Designing a minibinder for a bacterial polyhydroxyalkanoic acid system protein

The binder covers a patch of this bacterial protein where two largely hydrophobic loops lie beside a helix bearing both charged and nonpolar side chains. The binder itself is helical and 91 residues long.

Target sequence: MSHSFKIAIEEELSSVLEEVESAIVKNGGEFKGDTNKGKFAGKTIMGKIKGEYTCLSDDEVEITITKKPLVAAKSKIESAIREYFS

Starting binder: SPSPAERAAAFRQRSLAKALVRSARERVRRRGIDDPEIARILDEMFETLRLLRKVILFEDDAREFAERVASYMAQLHALGARLMALVREYQ

Here is the predicted structure of the unmutated complex.
């Protein structure tokens, strides 16, 4: 079951996405997308997380988690992502 | 010494790992799984997270910081893989 949430972006969107891409790839993940939409996959200690994003505006991104480890709660994953942007 | 950005990145890695270990413990409890090996692995993961926190806060040698963070994260990955293999047997 997928899980979607929105995050406000306070910096330039292209710069934020480049930082996110770099962080994901450095940790053995995959990232494909642009300033409109994209897909990402990351490795965690409990398995893979996969997701998609859609840029609703220059200041807002909707993130959808499409795959998560069995033991991972959707709310915990969302909280971790939100902490990254705070 | 490690930069503030390096410490922040390690802190975020640990925060996600801790959240995942807590989720796994809660799922094990809710499913009524009473398996000593699962309990032992969870205990080891929490201890590893505790030791990692100390490195993130107090290690001032940049090379040692990077090496110890990587080592603890590798240990968490190994323990997590073992944990997930065991938990899957209860599906």
């Amino acid at each position: 079951m997928s899980h979607s949430f929105k995050i406000a972006i306070e910096e330039e969107l292209s710069s934020v996405l480049e930082e996110v891409e770099s962080a994901i790839v450095k940790n053995g993940g995959e990232f494909k997308g642009d300033t409109n939409k994209g897909k990402f996959a990351g490795k965690t200690i409990m398995g893979k997380i996969k997701g998609e994003y859609t840029c609703l505006s220059d200041d807002e991104v909707e993130i959808t988690i499409t795959k998560k480890p069995l033991v991972a709660a959707k709310s915990k994953i969302e909280s971790a992502i939100r902490e990254y942007f705070s | 010494s490690p930069s503030p950005a390096e410490r922040a990145a390690a802190f975020r890695q640990r925060s996600l790992a801790k959240a995942l270990v807590r989720s796994a413990r809660e799922r094990v409890r809710r499913r009524g799984i009473d398996d000593p090996e699962i309990a032992r692995i969870l205990d080891e993961m929490f201890e590893t997270l505790r030791l990692l926190r100390k490195v993130i806060l107090f290690e001032d040698d940049a090379r040692e910081f990077a090496e110890r963070v990587a080592s603890y994260m590798a240990q968490l990955h190994a323990l997590g893989a073992r944990l997930m293999a065991l938990v899957r047997e209860y599906q």

At the start, the binder's first helix runs across the patch, with R12 against target Y84, A19 against K76, L20 on T44, M46 and A72, and R27 on L70 and V71. Its second and third helices add packing, mostly around target I45 and M46.

All structures and outcomes here are computed, not measured: each change is judged by how a structure prediction model rates the interface. Every candidate is made from the best design so far, called the working design, and compared with it. Swaps always refer to binder residues.

What happens with R12->K/G80->A?

Result: The pair ranks worse and is dropped. Binder R12 had rested on target Y84, while G80 grazed target I45 and M46. The model cannot place the altered binder with confidence, so its new contacts are unknown. Lysine lacks arginine's flat tip and alanine needs more room than glycine, but either swap could be responsible.

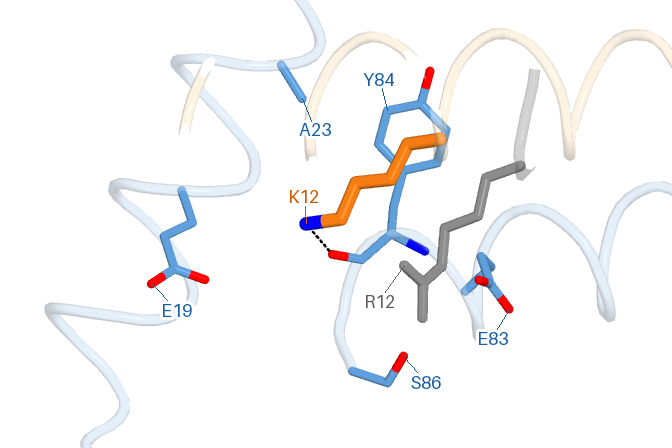
R12->K near target E83 and Y84, with the old side chain in gray, the new one in orange and target residues in blue. These views use one predicted model apiece and draw its polar contacts as dashes; the text goes by what most predictions agree on, which may be fewer bonds.

How does M73->L fare?

Result: It is predicted to be harmful. M73, in the binder's third helix, only brushes target I45, and leucine has no consistent contact with the target. Binder S23 gains a hydrogen bond to the backbone of target V71, yet the design still falls behind. These small changes do not explain the decline, and methionine stays.

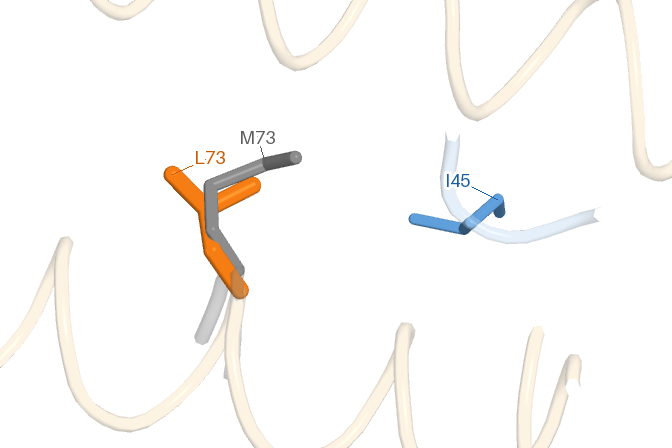
M73->L beside target I45.

What does R12->N do on its own?

Result: The ranking is about the same. Asparagine lies against target Y84 as arginine did, and binder S23 again bonds to the target's V71 backbone. Neither arginine's length nor its charge seems essential here. With no gain, the working design keeps R12.

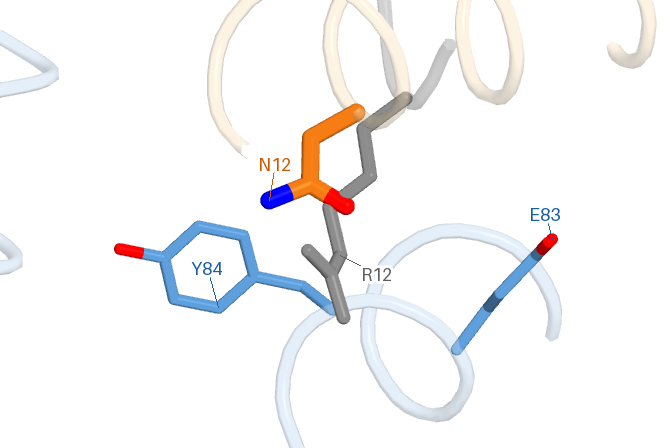
R12->N with target E83 and Y84.

What comes of S23->T/Q91->I?

Result: Together they are computed to be unfavorable. Binder S23 had sat lightly against target V71, A72, A73 and K76, and Q91, at the chain's end, just reached target L70. No reliable bound arrangement emerges afterward. Both swaps add branching next to the backbone, but their effects cannot be separated, and neither is kept.

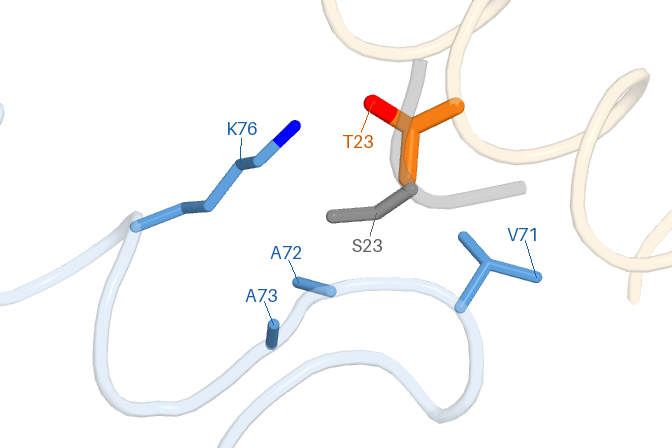
S23->T among target V71, A72, A73 and K76.

How does A24->V/R27->N compare?

Result: It ranks level with the working design and is not adopted. The larger valine keeps alanine's contact with target V71 and also reaches M46. The shorter asparagine holds V71 but gives up L70, and binder L20 slips off target A72. Gains and losses in packing may cancel.

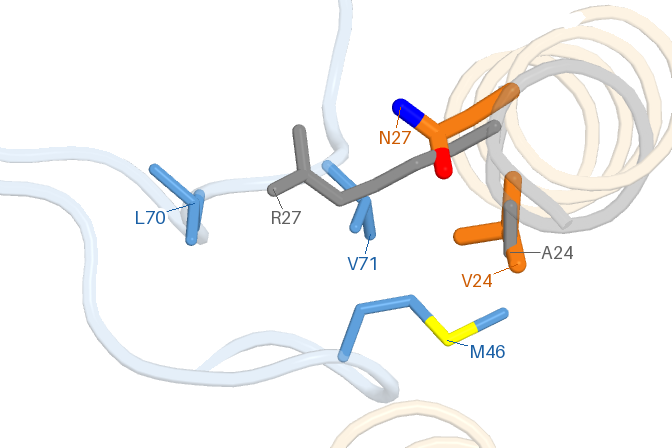
A24->V/R27->N with target M46, L70 and V71.

What is the effect of E59->V?

Result: This swap is predicted to be helpful, and it enters the working design. Position 59 lies in a binder loop, where neither glutamate nor valine makes lasting contact with the target. Elsewhere, binder L16 settles against target T44. An indirect effect on the binder's shape is possible, but the contacts offer no clear cause.

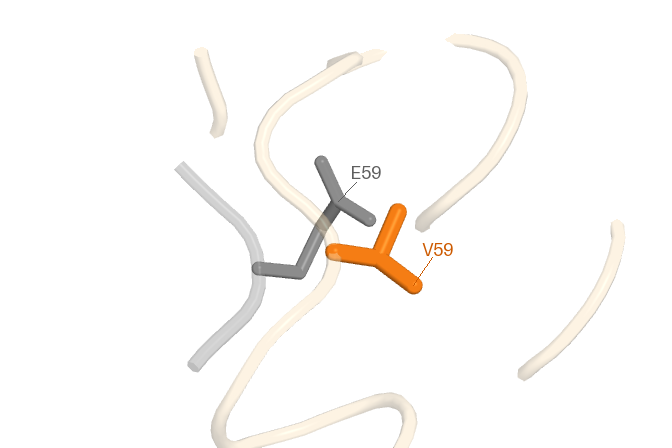
E59->V, with no target residue close enough to be drawn.

What about M84->Y?

Result: The candidate ranks far worse and is discarded. In the working design, M84 of the third helix nestles against target M46, L70 and V71, bridging both hydrophobic loops. With tyrosine, the model finds no convincing placement for the binder. A flexible methionine can mold itself to such a site, whereas a rigid ring with a polar tip probably fits poorly.

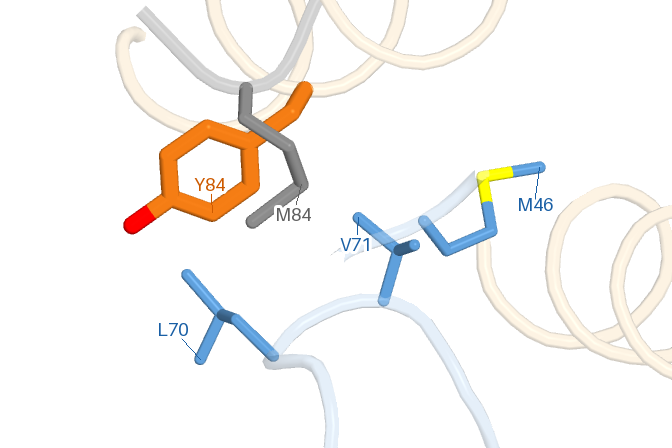
M84->Y with target M46, L70 and V71.

How does R27->Y turn out?

Result: It ranks better, and Y27 is carried forward. Arginine had lain on target L70 and V71 and formed a hydrogen bond to the L70 backbone. Tyrosine gives up that bond but covers both residues, and a broad ring plausibly suits these nonpolar side chains better than a charged group. Binder S23 also gains its bond to the target's V71 backbone, while binder L16 leaves target T44.

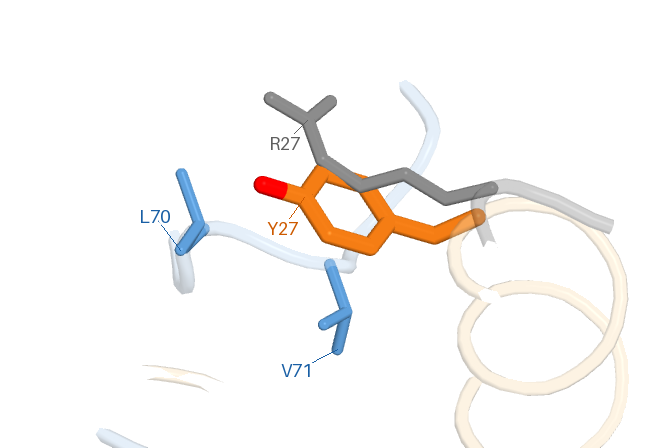
R27->Y against target L70 and V71.

What follows from A19->E/L83->I?

Result: The pair is predicted to be harmless but brings no gain, so it is left out. E19 keeps alanine's packing on target K76 and adds a salt bridge, and binder R22 no longer sits close to that like-charged lysine. However, I83 loses leucine's hold on target M46, and binder S23 loses its bond to target V71 and its packing on A72. Better charge pairing may be offset by a looser fit.

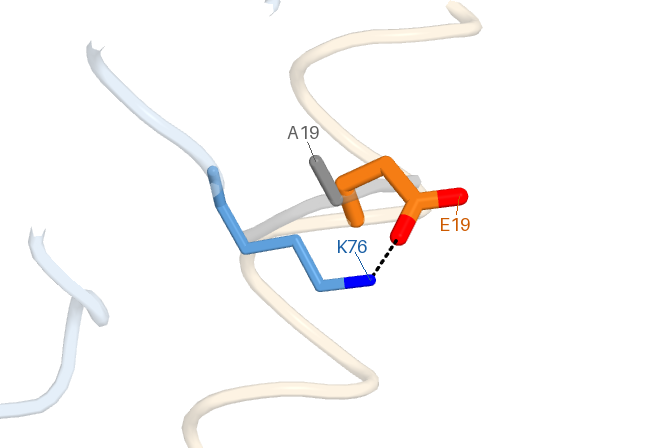
A19->E beside target K76.

Where does S15->F/R22->E leave the design?

Result: The combination is computed to be favorable, and both swaps join the working design. Serine hardly reached target E83, whereas phenylalanine lies across A80 and E83 on the target helix. At position 22, a positive charge near target K76 gives way to a salt bridge with it. Binder F11 now meets target E83 and H77 meets T44, while Q13 leaves target N27. Both swaps make chemical sense, but this candidate cannot divide the credit.

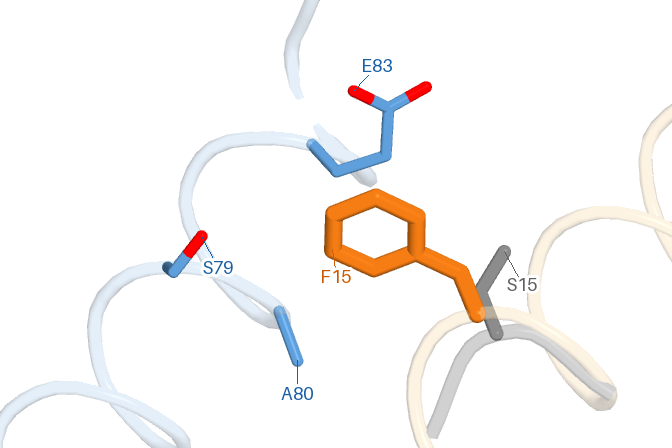
S15->F with target S79, A80 and E83.

What does M73->Q change?

Result: The ranking hardly moves, and M73 remains. Glutamine loses the faint contact with target I45, just as leucine did, but without the penalty. That contact therefore seems dispensable. Glutamine's resemblance to methionine in shape might matter more, though the contacts do not show this.

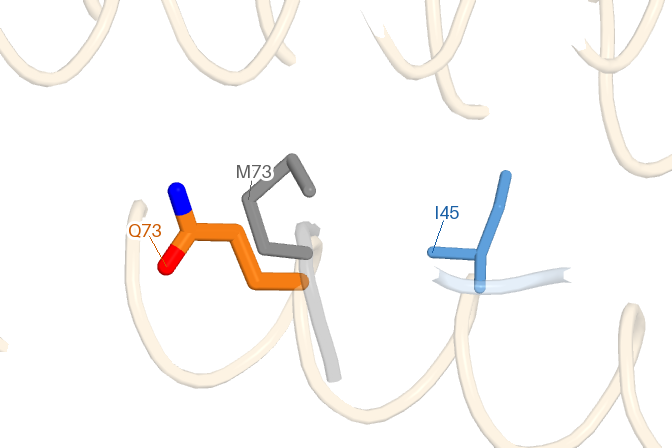
M73->Q near target I45.

How does the model respond to L20->I?

Result: It ranks the candidate worse, so leucine stays. Binder L20 spans target T44, M46 and A72, while isoleucine keeps T44 and M46 but misses A72. Binder F11 also leaves target E83, although Q13 gains a hydrogen bond to target N27. The two side chains are equal in size, which suggests that shape matters: branching nearer the backbone may shift how the helix sits.

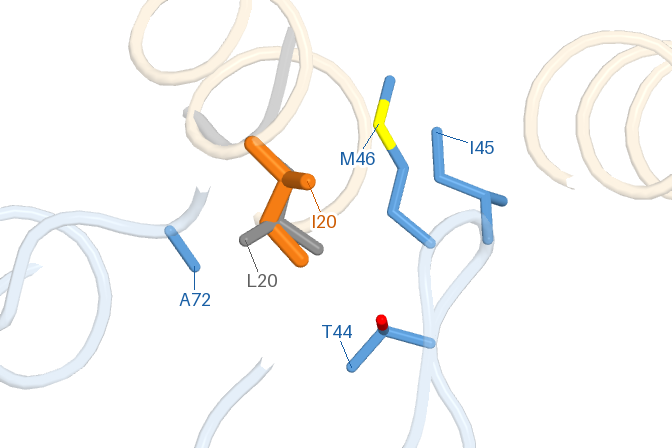
L20->I among target T44, I45, M46 and A72.

And F15->A?

Result: This swap is predicted to be harmful and is not kept. Alanine loses target A80 and only skims E83, and binder F11 comes away from E83 too. The hydrogen bond from binder Q13 to target N27 reappears without making up the loss. Since E22 is still present, the comparison indicates that the ring at 15 contributes in its own right, probably by covering the target helix.

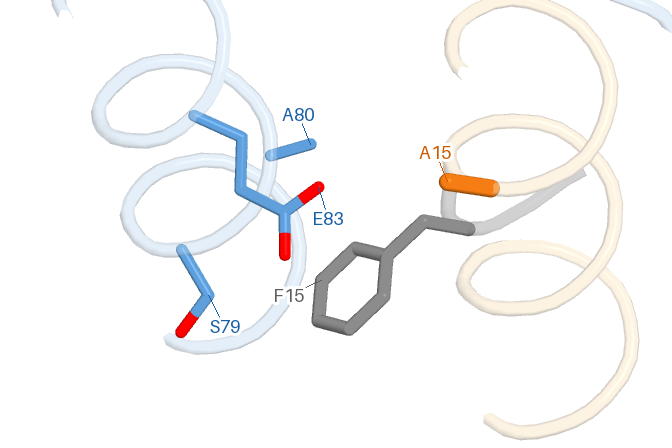
F15->A with target S79, A80 and E83.

What happens with P4->S?

Result: It is computed to be neutral, and proline is retained. Near the start of the binder's first helix, neither residue engages the target. Binder S23 loses its packing on target A72 and H77 its packing on T44, with no evident cost, so small contact changes need not affect the ranking.

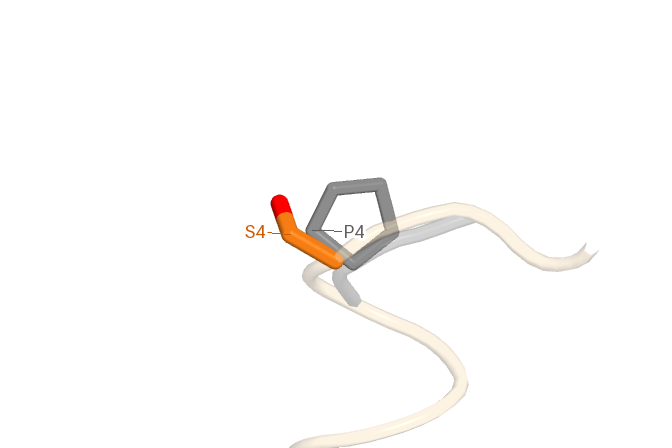
P4->S, with no target residue near enough to be shown.

How does F11->L/M73->E perform?

Result: The pair ranks worse and is set aside. Leucine fails to keep the ring's contact with target E83, and glutamate loses methionine's light touch on target I45. Binder A19, S23 and H77 also lose packing on target K76, A72 and T44, respectively. The missing ring may matter, but so may a new charge near a hydrophobic loop.

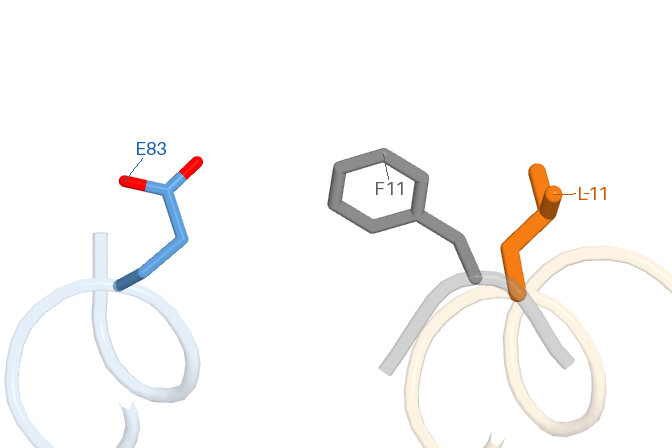
F11->L beside target E83.

What is the outcome of L16->F/L20->V?

Result: The two are computed to be unfavorable together, and both leucines stay. F16 keeps target A80 and adds Y84, while V20 keeps T44 and M46 but trades A72 for I45. New contacts form elsewhere, including binder A24 with target M46 and binder M45 with target I45, but F11, A19 and S23 lose packing on target E83, K76 and A72. Valine branches early like isoleucine and may cause a similar shift, although F16 could share the blame.

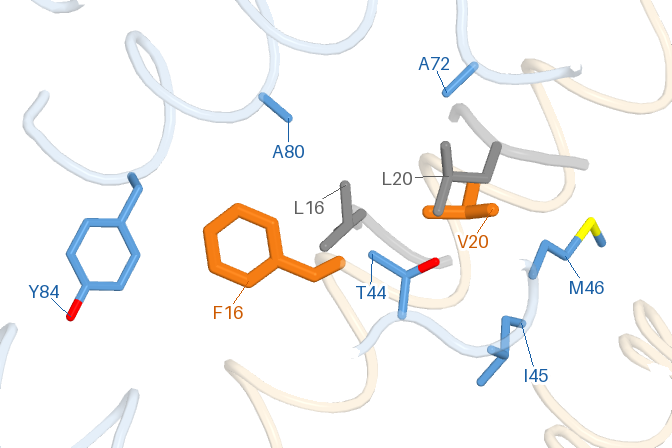
L16->F/L20->V with target T44, I45, M46, A72, A80 and Y84.

What difference does Q13->M make?

Result: It is predicted to be harmless, with no benefit, and is not taken up. Glutamine and methionine both only graze target N27, and binder H77 loses its packing on target T44. This edge of the interface seems to accept either a polar or a nonpolar side chain.

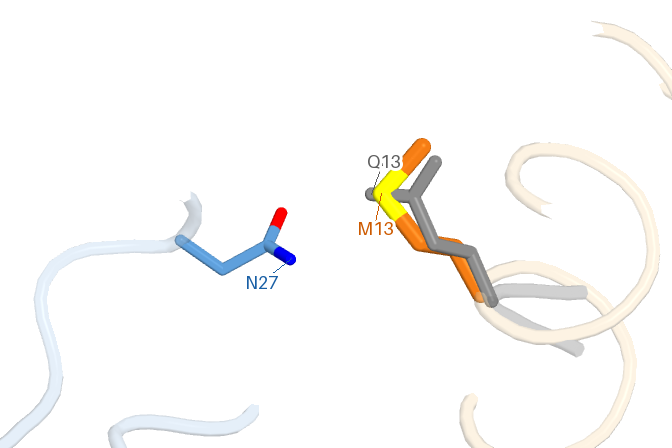
Q13->M near target N27.

What does S23->T do by itself?

Result: It ranks far worse, and serine stays. By now, binder S23 hydrogen-bonds to the backbone of target V71 and A73 and fits against A72 and K76. Threonine touches A72 and A73 but loses the hydrogen bonds, and binder F11, A19 and H77 lose packing on target E83, K76 and T44. Its extra methyl group probably keeps the hydroxyl from seating against the loop. This may also help explain the earlier S23->T/Q91->I result.

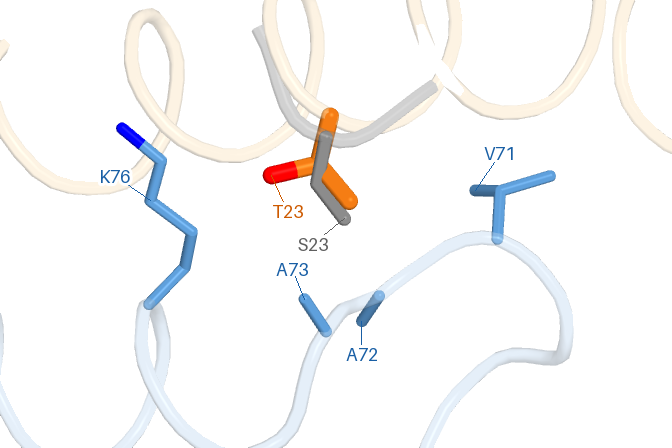
S23->T with target V71, A72, A73 and K76.

The best design overall carries S15->F/R22->E/R27->Y/E59->V. It ranks far better than the start, and its interface is predicted with confidence.

Final binder: SPSPAERAAAFRQRFLAKALVESAREYVRRRGIDDPEIARILDEMFETLRLLRKVILFVDDAREFAERVASYMAQLHALGARLMALVREYQ

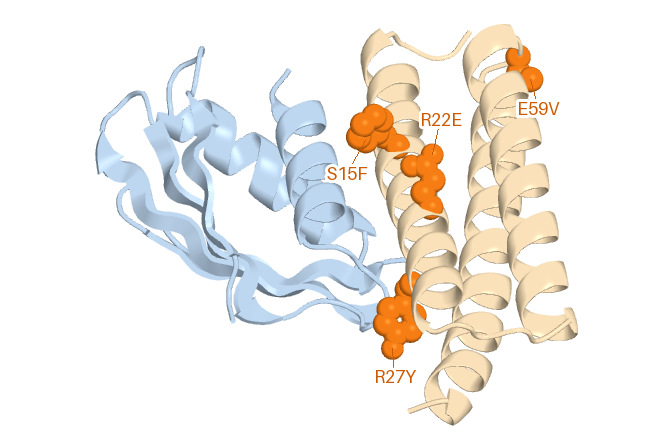
The whole final complex, with the target in pale blue, the binder in pale orange and the side chains that differ from the start as orange spheres.

So what does this target want from a binder? The predictions favor close-fitting side chains over its hydrophobic loops: leucine at binder position 20 across target T44, M46 and A72, methionine at 84 against M46 and V71, and tyrosine at 27 over L70 and V71. Between them, serine at 23 supplies a small hydroxyl-bearing side chain that bonds to the target backbone. Binder A17, M45, L76, H77 and L83 complete the packing around target I45 and M46, though none was tested alone.

Along the target helix, the predictions favor phenylalanine at binder position 15 over A80 and E83. The neighboring F11 and an acidic E22 facing target K76 also appear useful, but each was changed only alongside another swap. Valine at 59 is favored for reasons the contacts leave unclear, while positions 4, 12 and 13 each tolerate the swap tried there alone.

The clearest things to avoid, by these predictions, are threonine at 23 and tyrosine at 84, followed by isoleucine at 20, alanine at 15 and leucine at 73. Even a chemically conservative swap can be costly where the modelled fit is close.